How does an antibody grip a surface where charged and greasy side chains lie side by side? This site on a Bacillus alkaline phosphatase mixes arginine, lysine and aspartate with leucine and methionine across strands and loops, and any polar group stripped of water needs a new partner.

The target sequence: MANLIRKLRHPKEPQNLSFTATSDSISVKWDAVEGATSYNVYRGADKRLDKNVTDTSYVATGMNPDTKLTINVTAVNEAGESPMSEIVTQTEPASTGE

The starting antibody Fv: VH: QVQLQESGPGLVKPSETLSLTCTVSGFSSSDDSWHWVRQAPGKGLEWLGVIYSEGTTSYNTPFTSRLTISVDTSKNQFSLKLSSVTAADTAVYYCARVDSAAFDHWGQGTLVTVSS VL: EIVLTQSPDFQSVTPKEKVTITCRASQSVLNRLHWYQQKPDQSPKLLIKHASTLLSGIPSRFSGSGSGTDFTLTINSLEAEDAATYYCQQSIQAPLTFGQGTKLEIK

The predicted pose of the binder on its target:
Amino acid sequence: MANLIRKLRHPKEPQNLSFTATSDSISVKWDAVEGATSYNVYRGADKRLDKNVTDTSYVATGMNPDTKLTINVTAVNEAGESPMSEIVTQTEPASTGE
Amino acid sequence: QVQLQESGPGLVKPSETLSLTCTVSGFSSSDDSWHWVRQAPGKGLEWLGVIYSEGTTSYNTPFTSRLTISVDTSKNQFSLKLSSVTAADTAVYYCARVDSAAFDHWGQGTLVTVSS
Amino acid sequence: EIVLTQSPDFQSVTPKEKVTITCRASQSVLNRLHWYQQKPDQSPKLLIKHASTLLSGIPSRFSGSGSGTDFTLTINSLEAEDAATYYCQQSIQAPLTFGQGTKLEIK
Repeated sequence: MANLIRKLRHPKEPQNLSFTATSDSISVKWDAVEGATSYNVYRGADKRLDKNVTDTSYVATGMNPDTKLTINVTAVNEAGESPMSEIVTQTEPASTGE
Repeated sequence: QVQLQESGPGLVKPSETLSLTCTVSGFSSSDDSWHWVRQAPGKGLEWLGVIYSEGTTSYNTPFTSRLTISVDTSKNQFSLKLSSVTAADTAVYYCARVDSAAFDHWGQGTLVTVSS
Repeated sequence: EIVLTQSPDFQSVTPKEKVTITCRASQSVLNRLHWYQQKPDQSPKLLIKHASTLLSGIPSRFSGSGSGTDFTLTINSLEAEDAATYYCQQSIQAPLTFGQGTKLEIK
């Protein structure tokens, strides 16, 4: 009974978002949220839903070099979806090929 | 303020490639996304696809094998190529921008007729 | 794919009456639901973004409400110039989809 009542709360937003990048990709990580069953990843300033993941990471590939991409992440449980946590990422400049 | 203008042939023969260009003035390439939407005569709006500022594309399912959207930043243009057209592709074609939320800027639209 | 179903498809309305148009999504779109007005031979015009945010220059008789799956566009005191087709559209995920449209005509 008490555990069911606790699981009816909306989850808190993910914390400690960070990213790494190559010239054509970005990788975002965040801290696990207590009670979350999954995470929604929203992409771009228009915050489009790109992926639901169960891990605490996300990779976008096929990007232009030296290019920004806004990422928002929410935690999801049976009670619903958390507020968004936002990070602005950027791919590295193109390699010179040396 | 952003303005969008479609250009290209208004008549295309069946089985050929429909090719349109959208010219953008007042262009910002930050987080904007660039879309094509069409409307067959007397019908509703149909989203075709998008090119995002990061260089990736997404196409509506019926068009994944026929549609190419590309951008030429040196000319402030993005373009549409739709191959193997039929009469069902006759429509007004709009280019449109999303800056953060919704289609806040639309071109005037251009009618493309597919007819032999 | 997220299907948006508008109601009604068509409505003949008397000036100065209140008009309500609904949009139902096949799954939650959160607040990423937008409303457009399209007059004959014109491009669509954005009226409301994020369910309820009225765009600058749009008359205050227009309002939007809802979240999740059920959304409403309201015109309080319809005017003759509001005769048009209205579309809802979701931007939560690709493919972006529109409702089938609601045509309003003046009685």

All structures and changes in binding here are predictions, not measurements. Numbering runs sequentially along each chain. Binder residues are marked VH or VL, and unmarked residues are the target's. Each variant is built on the working design, the best so far, and compared with it.

## Variant 1

Q: Does aspartate in place of VH Ser58 cost affinity?

A: No, predicted affinity rises greatly. The serine, in CDR-H2, has no stable contact, while aspartate just grazes Arg48. So light a touch hardly explains the gain, though attraction between opposite charges may contribute. The mutation joins the working design.

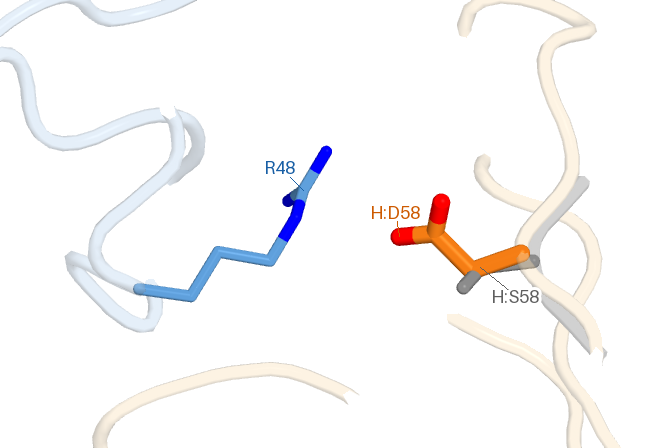
Aspartate in place of VH Ser58 near Arg48, with the old side chain gray, the new orange and target residues blue. Only one of the repeated predictions is pictured each time, with dashes for its possible hydrogen bonds; the text follows the consensus of the predictions, so the two can differ.

## Variant 2

Q: Is leucine in place of VL Ile92 beneficial, detrimental or neutral?

A: Beneficial, by prediction. This CDR-L3 position keeps its backbone hydrogen bond to Leu49 and now also packs against it. Branching farther from the backbone probably lets leucine reach its hydrophobic neighbour. We carry it forward.

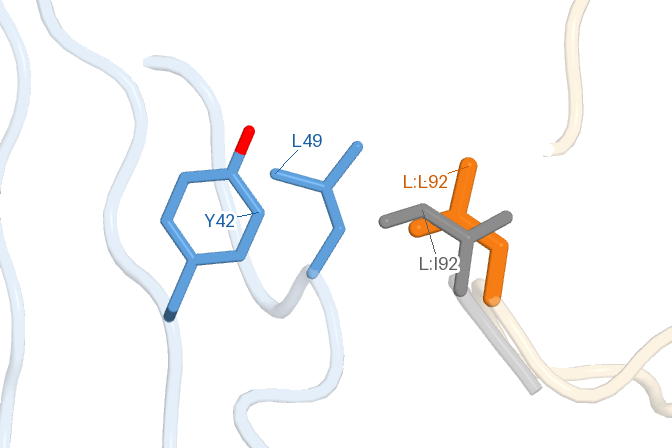
Leucine in place of VL Ile92, with Tyr42 and Leu49.

## Variant 3

Q: Could leucine in place of VH Gly55 boost binding?

A: No, predicted binding falls sharply. The CDR-H2 glycine skims Gly62 and Asn64. Leucine rests against Asn64, but neighbouring VH Glu54 loses its backbone hydrogen bond to that residue. The loop may need glycine's conformational freedom.

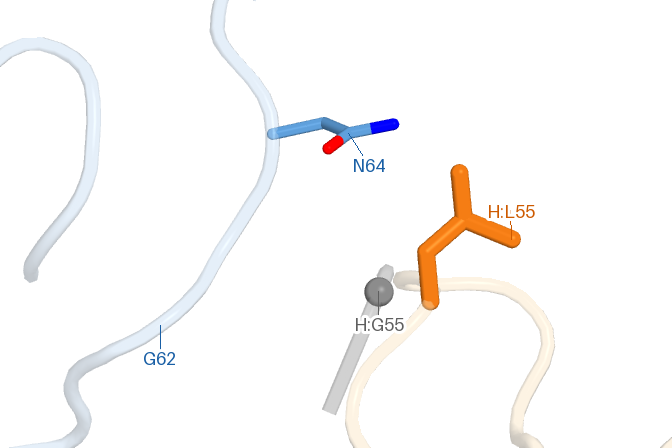
Leucine in place of VH Gly55, with Gly62 and Asn64.

## Variant 4

Q: How do aspartate in place of VH Glu54 and tryptophan in place of VL Gln93 fare together?

A: They probably underperform the working design badly. Glutamate forms salt bridges with Arg43 and Arg48 and packs against Met63 and Leu69, while the CDR-L3 glutamine lies against Leu49. The variant cannot be placed reliably. Aspartate may be too short or tryptophan too bulky; we cannot separate them.

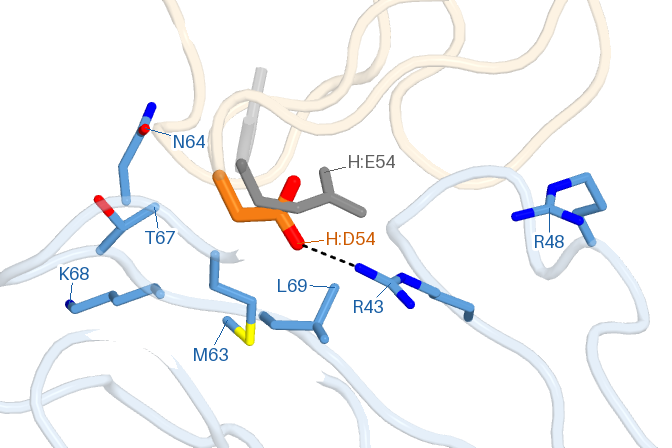
Aspartate in place of VH Glu54, with Arg43, Arg48 and Met63.

## Variant 5

Q: Is affinity lost with serine in place of VH Asp99?

A: No, computed affinity is about the same. Neither residue makes lasting target contact from this CDR-H3 position, which may explain the indifference. The working design keeps aspartate.

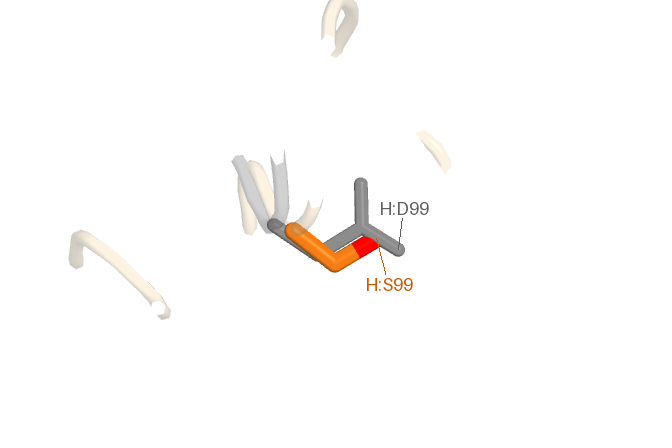
Serine in place of VH Asp99, with no target residue close enough to draw.

## Variant 6

Q: Which label fits leucine in place of VH Asp31 plus arginine in place of VH Glu54: beneficial, detrimental or neutral?

A: Strongly detrimental, as modelled. The CDR-H1 aspartate sits against Ala45 and the glutamate pairs with Arg43 and Arg48, but the variant yields no trustworthy complex. Repulsion between arginines is plausible, although neither mutation is tested alone.

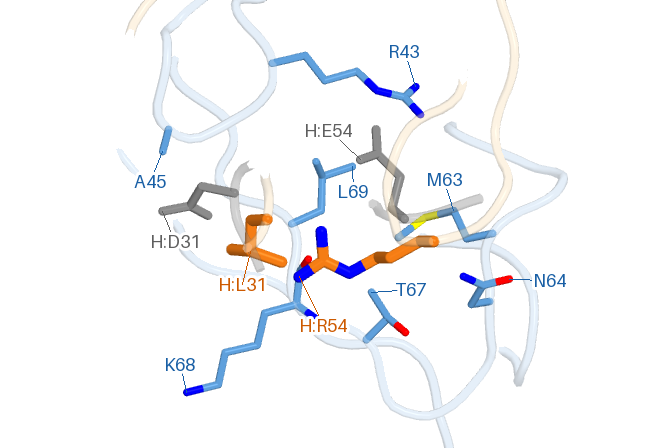
Leucine in place of VH Asp31 and arginine in place of VH Glu54, overlaid on the working design's pose, with Arg43 and Ala45.

## Variant 7

Q: Could isoleucine in place of VH Ser100 strengthen binding?

A: No, binding is expected to stay level. Either residue only brushes Asp46 from CDR-H3, so the extra hydrocarbon apparently finds little to cover. Serine stays.

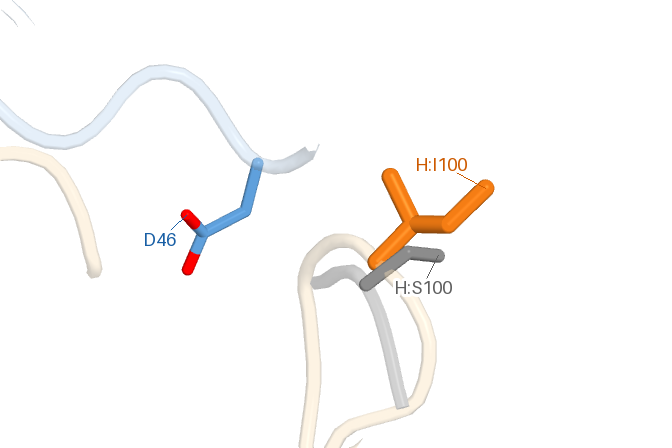
Isoleucine in place of VH Ser100, with Asp46.

## Variant 8

Q: How does asparagine in place of VH Thr56 compare with the working design?

A: It probably underperforms. Threonine, in CDR-H2, hydrogen-bonds to Arg43 and nestles against Gly62 and Met63. Asparagine keeps that bond but trades the packing for hydrogen bonds to the Thr61 and Gly62 backbone. These may merely replace bonds to water.

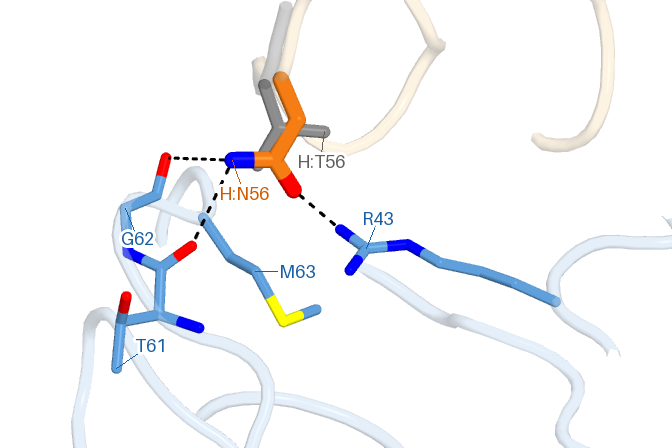
Asparagine in place of VH Thr56, with Arg43, Thr61, Gly62 and Met63.

## Variant 9

Q: Does glutamine in place of VL Arg32 lower affinity?

A: Yes, the predicted loss is large. From CDR-L1, arginine hydrogen-bonds to the backbone of Asp46 and Lys47. Glutamine scarcely reaches them, and VL Gln93 loses its packing against Leu49. Arginine's length and hydrogen-bond donors seem suited to this target loop.

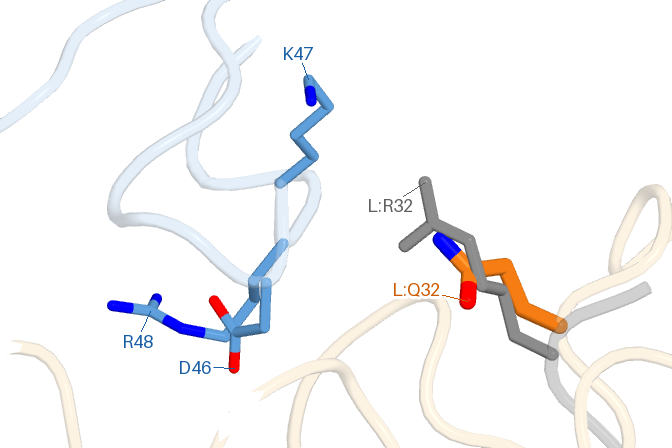
Glutamine in place of VL Arg32, with Asp46, Lys47 and Arg48.

## Variant 10

Q: Would you call histidine in place of VH Glu54 beneficial, detrimental or neutral?

A: Severely detrimental, by prediction, with no dependable bound structure. Mostly uncharged, histidine presumably cannot replace the salt bridges to Arg43 and Arg48.

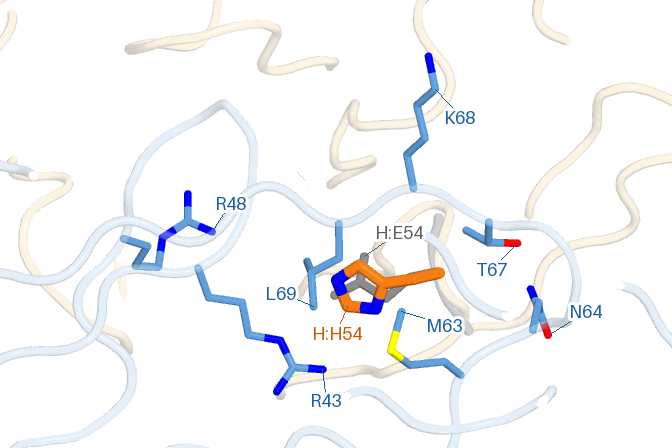
Histidine in place of VH Glu54, with Arg43, Arg48 and Leu69.

## Variant 11

Q: Might glycine in place of VL Gln93 improve binding?

A: No, modelled binding weakens. Packing against Leu49 dwindles to a faint touch, and VL Arg32 loses its bond to the Asp46 backbone. Though polar at its tip, glutamine probably offers useful hydrocarbon surface along its stem.

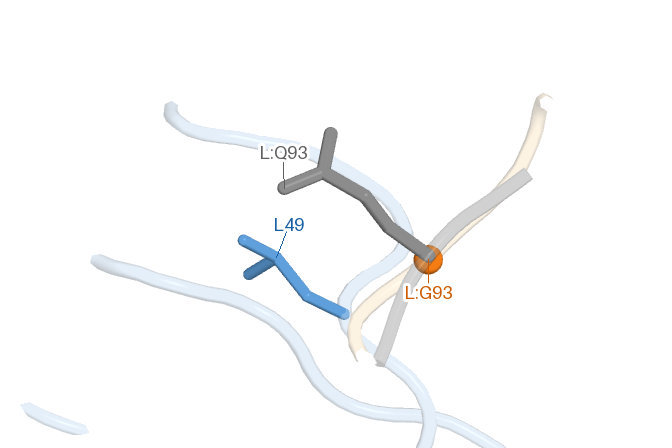
Glycine in place of VL Gln93, with Leu49.

## Variant 12

Q: How does lysine in place of VH Tyr52 measure up?

A: It probably falls far below the working design. This CDR-H2 tyrosine both hydrogen-bonds to Arg48 and lies against it. With lysine, the binder's placement becomes uncertain, perhaps because a like charge replaces the ring beside Arg48.

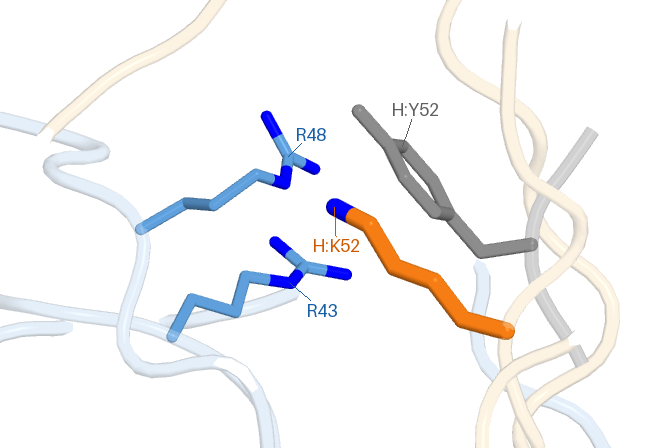
Lysine in place of VH Tyr52, with Arg43 and Arg48.

## Variant 13

Q: Does tyrosine in place of VH Glu54 cost affinity?

A: Yes, computed affinity drops steeply. Tyrosine keeps the Asn64 backbone bond, hydrogen-bonds to Arg43 and packs against Arg43, Met63, Thr67 and Leu69, but forms no salt bridge. The binder shifts, with VH Asp31 bonding to Thr70 and VH Val98 meeting Asp46. Meanwhile VH Tyr52 loses its packing against Arg48, VH Thr56 leaves Met63, and VL Arg32 releases the Asp46 backbone. The new contacts apparently cannot repay these losses.

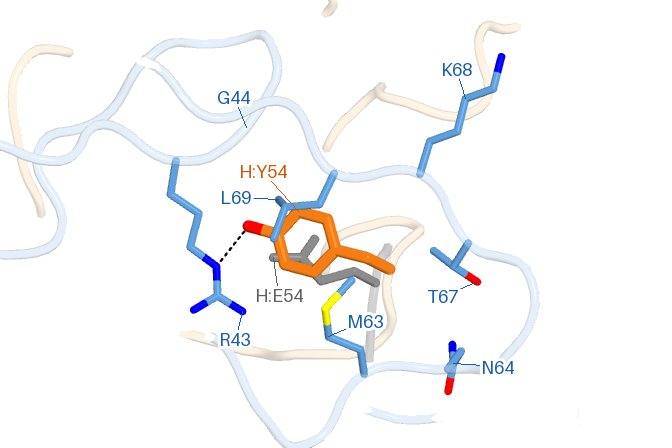
Tyrosine in place of VH Glu54, with Arg43, Met63, Thr67 and Leu69.

## Variant 14

Q: Are threonine in place of VH Ser53 and glutamine in place of VH Thr56 jointly beneficial, detrimental or neutral?

A: Detrimental, as computed. VH position 53 still bonds to Asn64 through its backbone. Glutamine hydrogen-bonds to Arg43 and Arg48 and leans on Arg43, but gives up Gly62 and Met63. Lost packing may matter again, though either mutation could be responsible.

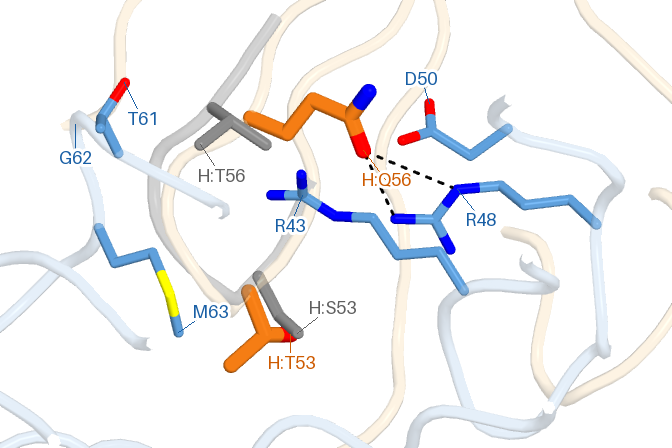
Threonine in place of VH Ser53 and glutamine in place of VH Thr56, with Arg43, Arg48 and Met63.

## Variant 15

Q: Could serine in place of VH Asp99 plus arginine in place of VL Leu96 boost binding?

A: Yes, predicted binding improves. The CDR-L3 leucine has no persistent contact, whereas arginine forms a salt bridge with Asp46, although VL Arg32 loses its bond to that residue's backbone. Serine still holds nothing and is neutral alone, so arginine likely earns the credit. Both enter the working design.

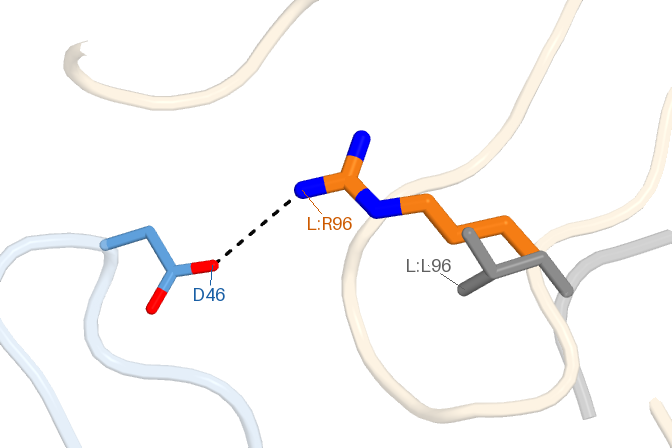
Arginine in place of VL Leu96, with Asp46.

## Variant 16

Q: How does methionine in place of VH Glu54 fare?

A: It probably trails the working design by far, and no convincing complex emerges. Methionine might suit Met63 and Leu69, but offers Arg43 and Arg48 no countercharge.

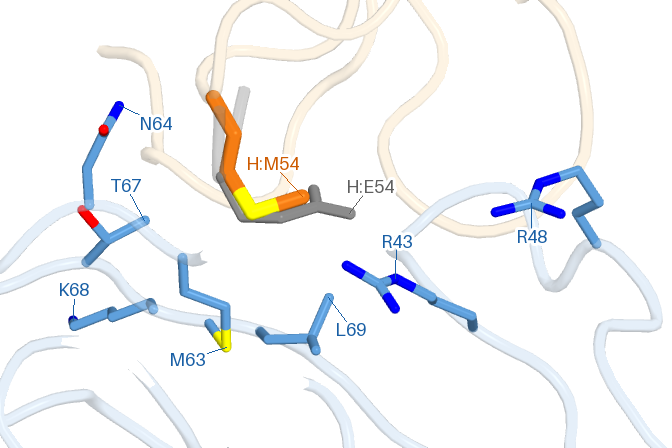
Methionine in place of VH Glu54, with Arg43, Arg48, Met63 and Leu69.

## Variant 17

Q: Is affinity lost with histidine in place of VH Glu54 and tyrosine in place of VH Thr56?

A: Yes, the expected loss is heavy. Both original residues engage Arg43 and Met63, while the replacements cannot be positioned with confidence. Histidine alone fares very poorly, so tyrosine's share is unknown.

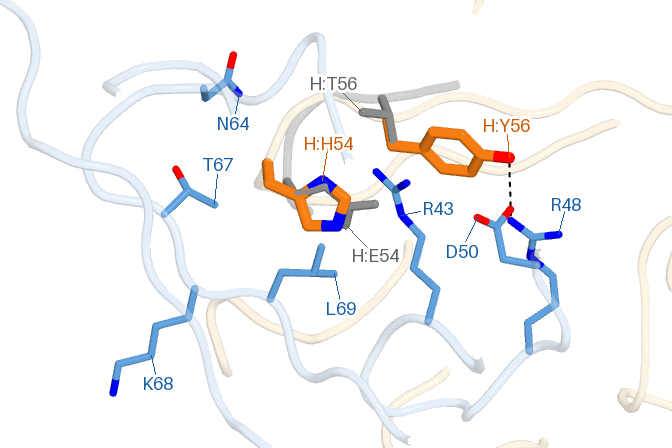
Histidine in place of VH Glu54 and tyrosine in place of VH Thr56, with Arg43 and Arg48.

## Variant 18

Q: Is glutamate in place of VH Tyr52, with threonine in place of VL Leu92, beneficial, detrimental or neutral?

A: Highly detrimental, by prediction, leaving the bound arrangement unresolved. The side chains that cover Arg48 and Leu49 both shrink. Either loss could matter, and an acid near Arg48 evidently does not rescue the pair.

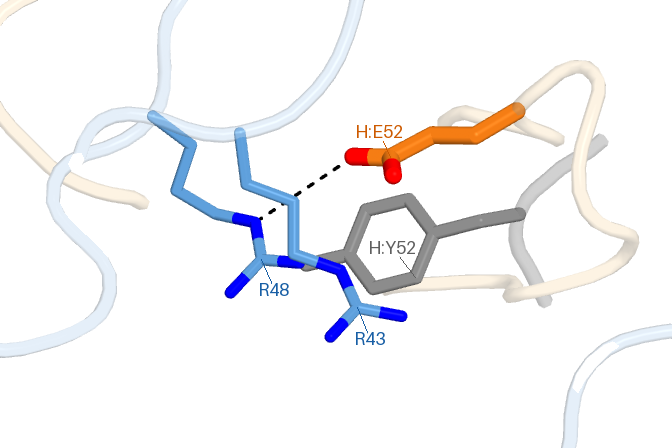
Glutamate in place of VH Tyr52, with Arg43 and Arg48.

## What the target wants

The best design is variant 15, carrying VH Asp58, VH Ser99, VL Leu92 and VL Arg96. It is predicted to bind far better than the start.

Its sequence: VH: QVQLQESGPGLVKPSETLSLTCTVSGFSSSDDSWHWVRQAPGKGLEWLGVIYSEGTTDYNTPFTSRLTISVDTSKNQFSLKLSSVTAADTAVYYCARVSSAAFDHWGQGTLVTVSS VL: EIVLTQSPDFQSVTPKEKVTITCRASQSVLNRLHWYQQKPDQSPKLLIKHASTLLSGIPSRFSGSGSGTDFTLTINSLEAEDAATYYCQQSLQAPRTFGQGTKLEIK

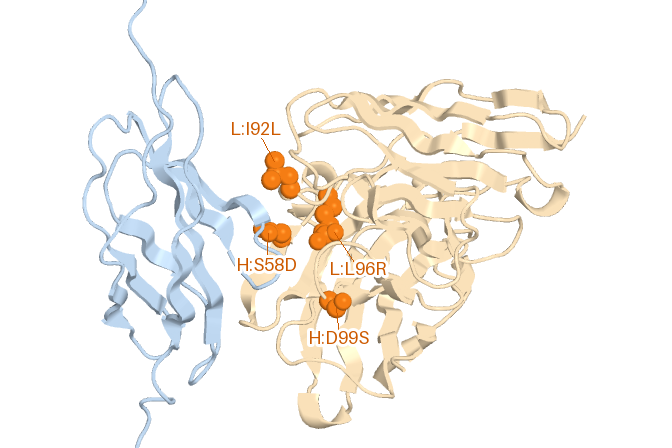
The final complex, target pale blue and binder pale orange, with side chains that differ from the start as orange spheres.

Around Arg43 and Arg48, the predictions favor an acidic, closely fitted CDR-H2: VH Glu54 for salt bridges, VH Asp58 nearby, aromatic VH Tyr52 against Arg48, flexible VH Gly55, and compact VH Thr56 against Met63.

Around Asp46 and Lys47 they favor long, basic side chains, with VL Arg96 pairing with the acid and VL Arg32 bonding to backbone. Leu49 calls for packing from VL Leu92 and VL Gln93. VH positions 99 and 100 tolerate the mutations tried.

The predictions argue against neutral or positive residues at VH 54, lysine at VH 52, bulk at VH 55, shorter side chains at VL 32 or VL 93, and trading the packing at VH 56 for extra hydrogen bonds.